# Mutating a minibinder against a Saprospiraceae methyltransferase

The target is a methyltransferase from a Saprospiraceae bacterium, possibly just one domain of it.

Target sequence: MKVGTDGVLLGAWADITDAKKILDIGSGTGVIAIMLAQRTTQALTNSPENVNVHAVEIETVAFEQSQENIINSPFASRVTVFNDSIQDFAKKSTFTYDLIVSNPPFFTGGTFSNNQDKNNVRHTVKLPHGDLLGATRQLLTKTGRFCVILPLIEGLRFIEFARTSGFYCTKKHKCDRLNANPLNVCCCNLN

Starting binder: MSKKKKKKIKKIKKKLKKLYKKAKKKDKAEEFANLFQLIEELLESNFSPSIIEVIAEFIEMMLDQ

Folding the sequences together gives this model.
């Protein structure tokens, strides 16, 4: 089983400063969640509060694999995975998060019609992006950060679309890859 | 490039060699091949050595499971 590089990049890049409750949306096999738990271990030595990482994954097989990966990691007590859609999770969740991250696979899959791009996508809210942002707005604390990794073009469009939903891009990094399409990692705050 | 950044990159390269040997010994070199390649690419770029080190530490933790 190969470990995905996009998730690892996001997990390593995301700013964990002062984050006490973290959410990974579309967590797959749990790599990003485990990385964030590993990175926050030092925060536990300087704080009486534990840093908790939550993850939401809609696909049952991936969810089951992520539970196994978490149980086999040193961080099982601080990482929880939910088998749910992000939309349903947001409706019933009472949690709010200081940091939300996502490597959304259907955005990186990029198999959508290019005709929709020509037909003025800026005025049309794509349902997956709108659902992701809507759920993130509901789940994010006022001062929280939302970090995402997307292909370069999709990331630029996402930043503009997120602005109309009140998310300000505060950090962006273009990751040039040999023999691969360039990627954007970006971090956004609510206004 | 500063002496401090060059020294950190040398440490990461040394650790990467050790991790690659450990992955081969555990018959997991193919599983992590894309991450080893990613680190090599990032080391040749202007990417932060601290972020590269996080990735290397993650590989180490996964190999020790």

Nothing here is measured in a lab: every structure and every outcome is a computational prediction.

## E31->I/L35->A/M61->S

Q: Is predicted binding lower or higher after E31->I/L35->A/M61->S?

A: Far lower, with no reliable pose. The starting binder, our running best, rests L35 on target V3, T5 and V8, and M61 on target Q38, P74 and F75, while E31 only grazes the target. Shortening two hydrophobic side chains plausibly leaves both patches underfilled.

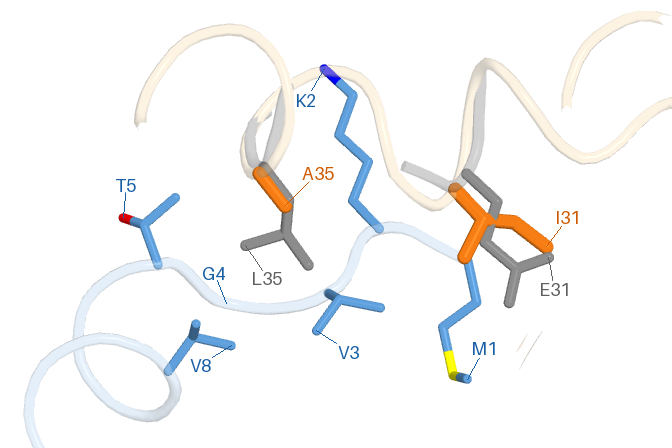
L35->A/E31->I on the earlier pose near target V3, T5 and V8, with old side chains gray, new ones orange and target residues blue. Throughout, dashed lines are the polar contacts of just the one model drawn; the text goes by what most predictions agree on, which may be fewer bonds.

## L35->V/V54->K/F58->M

Q: With L35->V/V54->K/F58->M, would the modelled binder hold on more firmly?

A: No, far less firmly, and its placement is uncertain. In the running best, V54 touches target A12 and R39, and F58 lies against target V31 and M35. Losing that ring may hurt, but the three mutations cannot be separated.

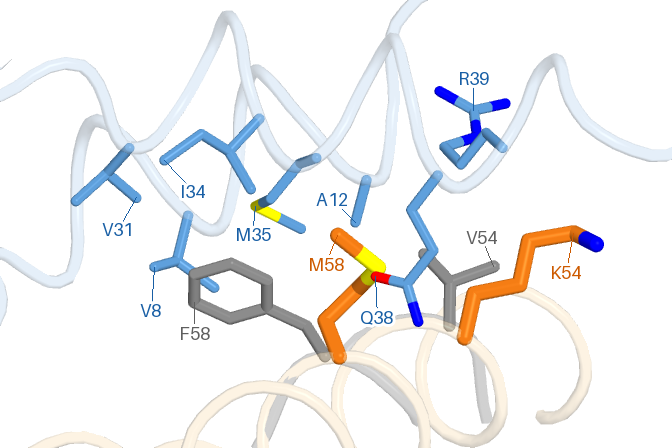
F58->M/V54->K on the earlier pose near target A12, V31, M35 and R39.

## E31->R/F32->V/F58->M

Q: True or false: relative to the running best, E31->R/F32->V/F58->M favors predicted binding.

A: False; it disfavors binding. The binder docks differently, with M58 on target V8 and L9 instead of V31 and M35. R31 brushes target W13, and V32 loses a faint contact with target V3. Flexible methionine may anchor the helix less well than phenylalanine.

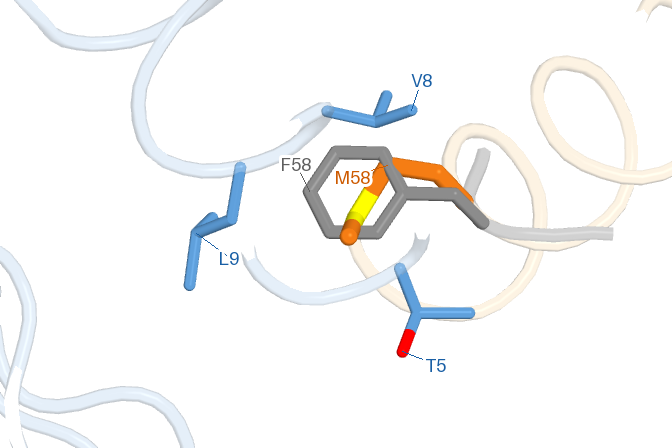
F58->M near target T5, V8 and L9, with the old binder laid onto the new pose.

## E41->M/I55->V/E57->I

Q: Is predicted binding preserved in the E41->M/I55->V/E57->I variant?

A: No, it is greatly reduced, and no dependable pose emerges. Methionine cannot replace E41's salt bridge with target R177, and valine offers less bulk than I55 against target V8 and A12. E57 bonds to target Q38 through its backbone, so its side chain's role is less clear.

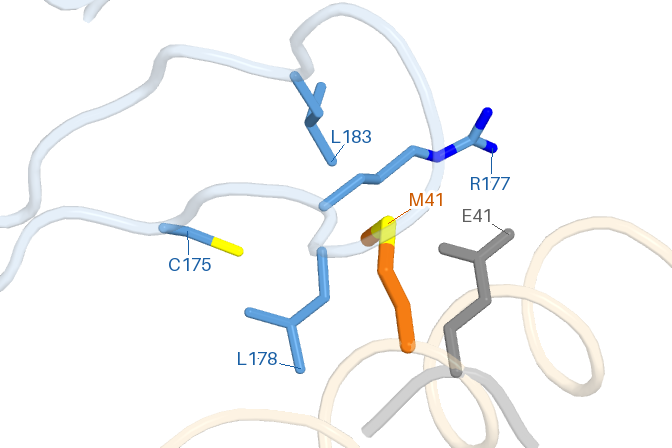
E41->M near target C175, R177 and L178.

## E31->L/L42->F/Q65->L

Q: Does E31->L/L42->F/Q65->L make a better predicted binder?

A: No, a much worse one, without a trustworthy pose. E31 and Q65 hardly reach the target, whereas L42 sits against target L9. A ring might fit awkwardly there, though the contacts do not settle the cause.

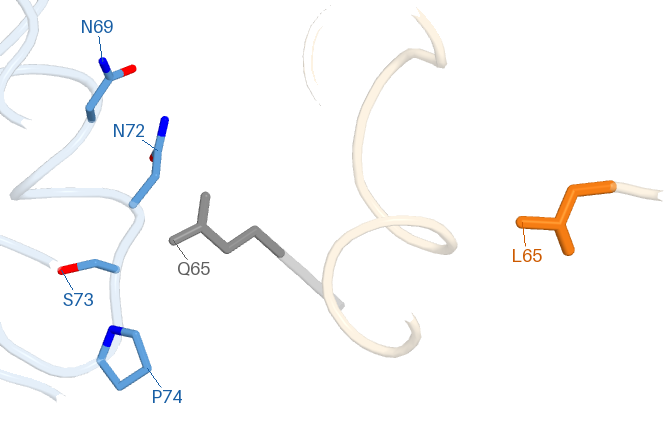
Q65->L on the earlier pose near target N72, S73 and P74.

## N34->L/L42->K/Q65->E

Q: Does N34->L/L42->K/Q65->E damage the modelled interface?

A: Yes, binding likely suffers badly, and the binder finds no convincing position. Leucine cannot make N34's hydrogen bond to the target's V3 backbone, and K42 would bring charge to the target's hydrophobic L9. Either could be costly.

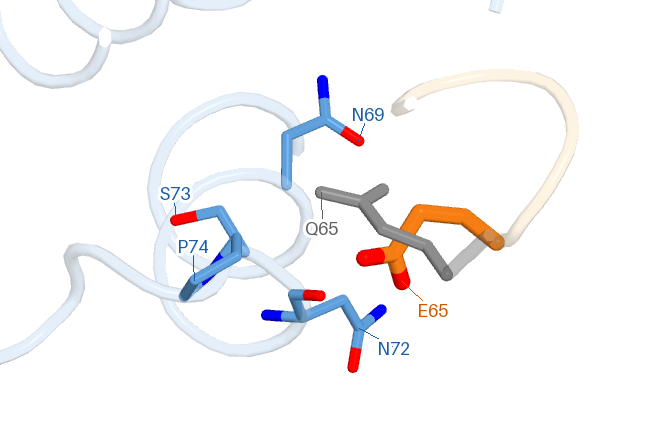
Q65->E near target N72, S73 and P74.

## E31->D/E57->D/F58->W

Q: Is computed binding lower or higher after E31->D/E57->D/F58->W?

A: Much lower, with the pose unresolved. Both acidic residues keep their charge while shortening. Tryptophan, bulkier than F58, may suit target V31 and M35 poorly, but this variant does not isolate it.

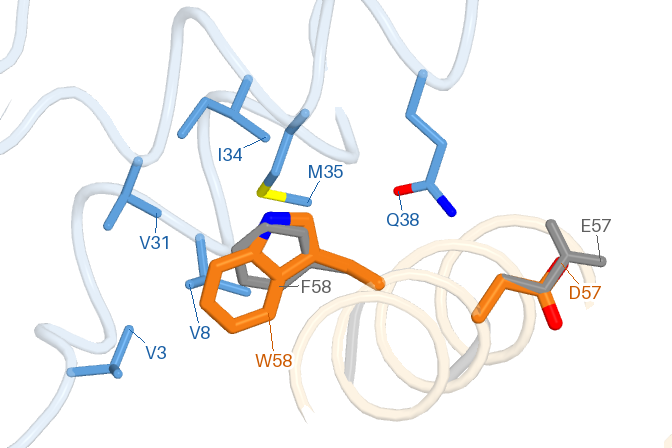
F58->W/E57->D on the earlier pose near target V31, M35 and Q38.

## E30->Q/L42->F/F58->W

Q: Would E30->Q/L42->F/F58->W give a firmer predicted hold?

A: No, a far weaker one. W58 reaches target V3 and V8 as well as V31 and M35, F42 still meets target L9, and Q30 grazes target K2. Binder E31 gains a backbone hydrogen bond with target V3, but I51 leaves target A12. Larger rings may add contacts while disturbing the fit nearby.

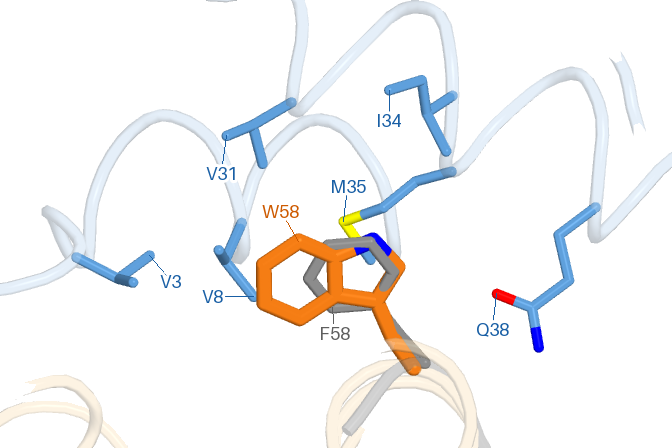
F58->W near target V3, V8, V31 and M35.

## N34->A/L38->F/I51->V

Q: True or false: N34->A/L38->F/I51->V favors modelled binding.

A: False; it strongly disfavors it. A34 loses the hydrogen bond to target V3, F38 trades target R177 for L178, and V51 keeps target A12 but loses W13. Binder L35 also leaves target T5, and E57 loses its bond to target Q38, suggesting that both contacting helices loosen.

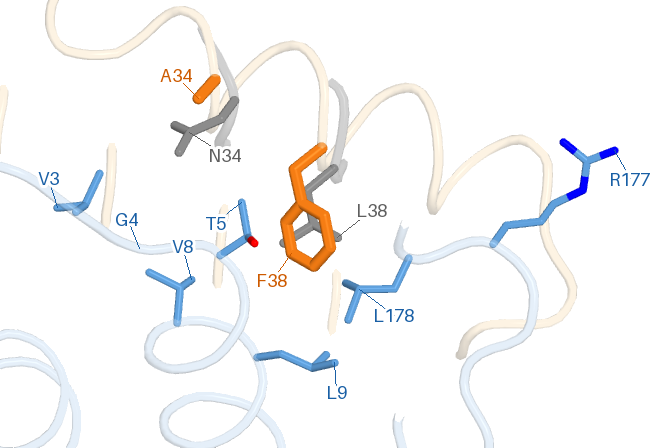
L38->F/N34->A near target V3, T5, L9, R177 and L178.

## L35->M/E57->F/F58->I

Q: Does predicted binding survive L35->M/E57->F/F58->I?

A: No, it falls steeply, leaving no credible pose. L35 and F58 both cover hydrophobic target surface, and their replacements are hydrophobic too, so shape may matter. The new ring at binder position 57 could also be responsible.

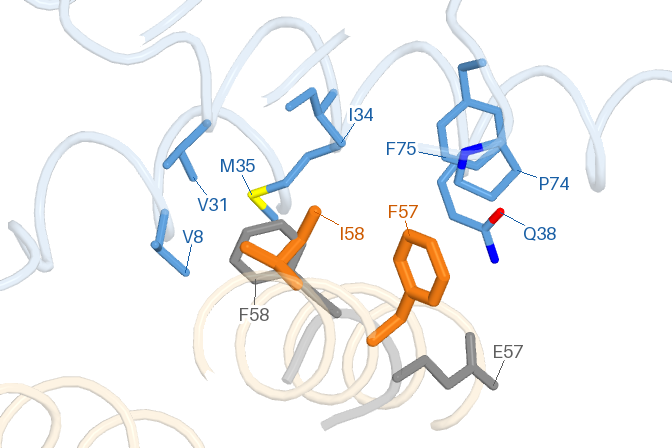
F58->I/E57->F near target V31, M35 and Q38.

## S45->T/V54->R/E57->D

Q: Does S45->T/V54->R/E57->D make this a better binder in the prediction?

A: Yes, a far better one, and it becomes the running best. R54 keeps valine's contacts with target A12 and R39 and adds a hydrogen bond to the A12 backbone. Arginine's long stem can pack while its tip bonds, which may outweigh the like charge of nearby R39.

D57 retains the backbone bond to target Q38, T45 makes no lasting contact, and binder F58 gains target V8. The credit belongs to the three mutations together.

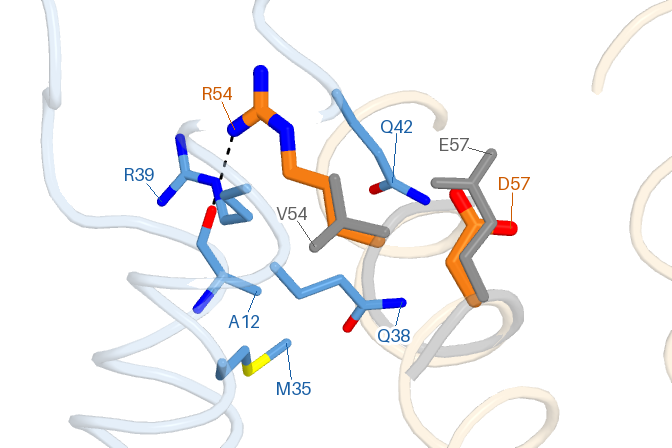
V54->R/E57->D near target A12, Q38 and R39.

## E41->L/F47->Y/F58->H

Q: Does E41->L/F47->Y/F58->H harm the predicted interface?

A: Yes, binding likely suffers severely, and no pose is convincing, so the running best stands. Leucine cannot form the salt bridge to target R177. Tyrosine adds a hydroxyl to the ring touching target L9, H173 and C175, and histidine brings polarity to target V8, V31 and M35. All three are plausible liabilities.

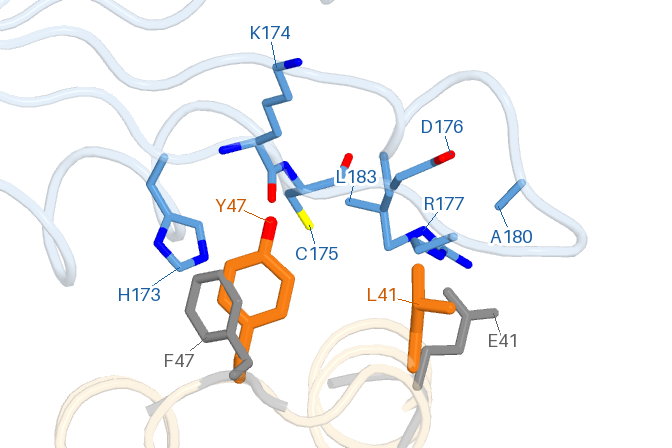
F47->Y/E41->L on the earlier pose near target H173, C175 and R177.

## E31->M/L35->V/N46->D

Q: Is predicted binding lower or higher after E31->M/L35->V/N46->D?

A: Higher, and these mutations join the running best. D46 hydrogen-bonds to target H173, where asparagine had no steady partner, and binder F47 gains target W13 and K174, perhaps because their loop is better anchored.

M31 pairs backbone to backbone with target V3, a bond that does not itself require methionine. V35 keeps target V3 and V8 but gives up T5. Elsewhere, binder L42 gains target L9 and F58 loses target V8. No mutation is tested alone.

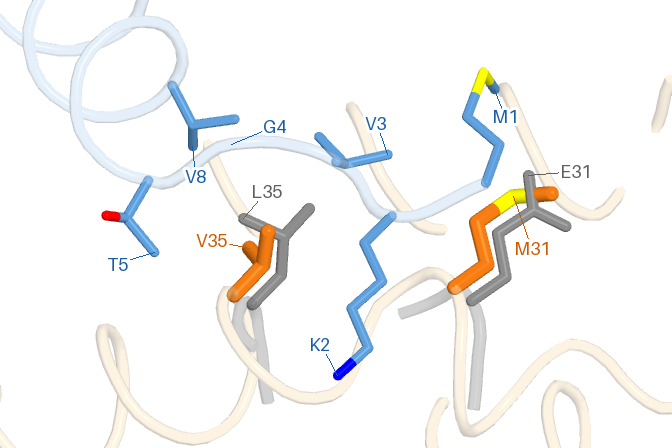
L35->V/E31->M near target V3, T5 and V8.

## N34->L/E41->Y/D57->S

Q: With N34->L/E41->Y/D57->S, would the binder be expected to grip more firmly?

A: No, far less firmly. Y41 touches target C175 and hydrogen-bonds to the R177 backbone, but the salt bridge is gone. Binder L38 also loses target R177, D46 its bond to target H173, and F47 target K174. Position 34 remains peripheral and S57 keeps the backbone bond, so the lost charge pair is a reasonable suspect.

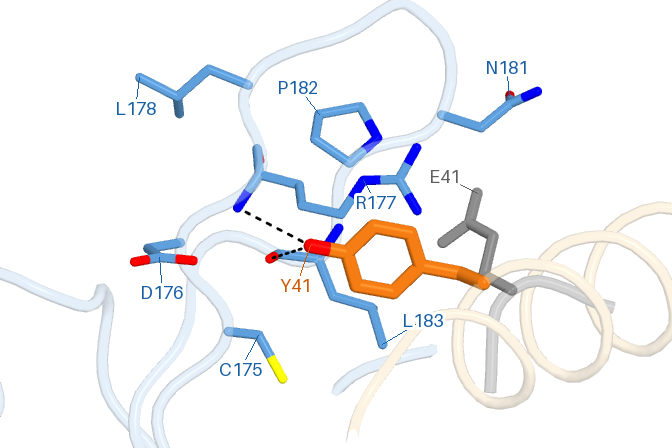
E41->Y near target C175, R177 and L178.

## R54->Y/F58->I/Q65->L

Q: True or false: R54->Y/F58->I/Q65->L favors computed binding.

A: False; it heavily disfavors it. The binder shifts, and none of the new residues touches the target steadily. Removing both R54's bond to target A12 and F58's packing on target V31 and M35 probably releases that helix.

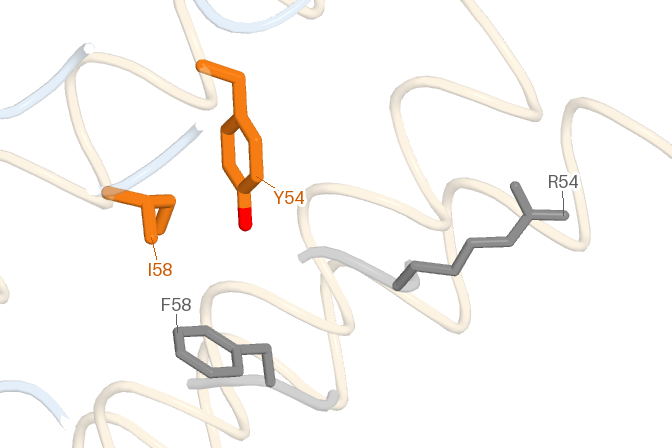
F58->I/R54->Y with the old binder laid onto the new pose, and no target residue close enough to draw.

## N34->E/Q37->R/F47->M

Q: Is modelled binding preserved with N34->E/Q37->R/F47->M?

A: No, it is sharply reduced, and the pose changes. F47 spans target W13, H173, K174 and C175, whereas M47 meets L9 and W13. E34 and R37 lose their predecessors' faint contacts. The flat ring may help hold the binder against the target's strand.

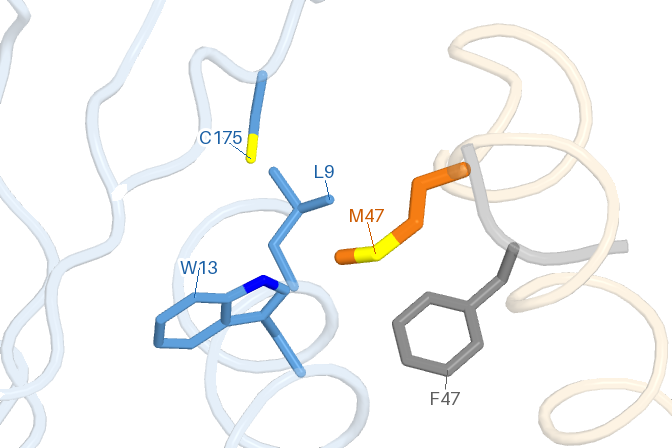
F47->M near target L9, W13 and C175, with the old binder laid onto the new pose.

## L38->K/I51->M/D57->E

Q: Does L38->K/I51->M/D57->E make a better predicted binder?

A: No, a worse one. K38 forms a salt bridge with target D176 and packs against L9 in place of R177, while M51 and E57 keep the old contacts. Although binder F58 gains target V8 and I34, D46 loses its bond to target H173, and F47 loses target W13 and K174. The new charge pair apparently cannot offset those losses.

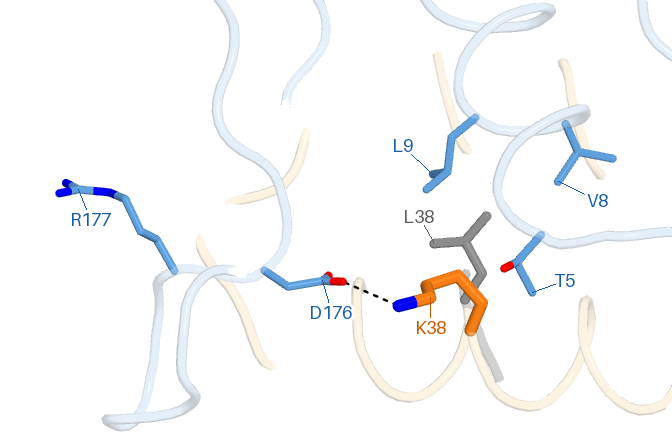
L38->K near target T5, L9, D176 and R177.

## What this target wants

The overall best carries E31->M/L35->V/S45->T/N46->D/V54->R/E57->D. It is predicted to bind far better than the start, with a confidently modelled interface.

Final binder: MSKKKKKKIKKIKKKLKKLYKKAKKKDKAEMFANVFQLIEELLETDFSPSIIERIADFIEMMLDQ

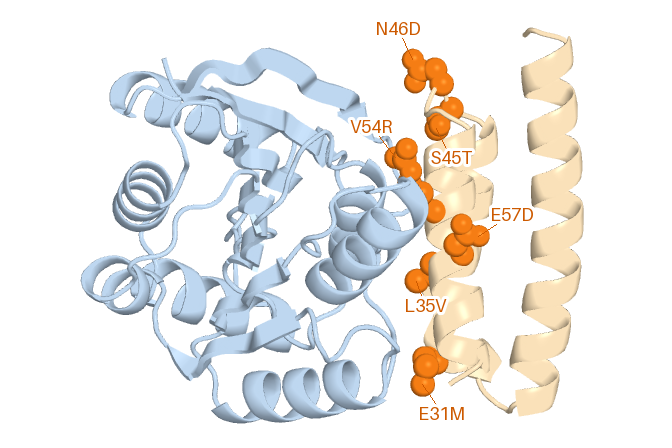
The final complex, with the target pale blue, the binder pale orange and the mutated side chains as orange spheres.

The predictions favor a hydrophobic core of aliphatic side chains: binder V35, L38, L42, I51 and I55 cover target V3, T5, V8, L9, A12 and W13. Binder F47 lies on target W13 and H173 through C175, F58 on target V31 and M35, and M61 on target Q38, P74 and F75.

Around that core, they favor acidic binder residues at 41 for target R177 and at 46 for target H173, plus arginine at 54 for the target's A12 backbone. Binder E30 pairs with target K2, while positions 31 and 57 bond through their backbones to target V3 and Q38.

They disfavor replacing either F47 or F58, removing the charge at 41, and putting rings or lysine at 38 or 42. Because every variant combines mutations, these preferences are inferences from recurring patterns.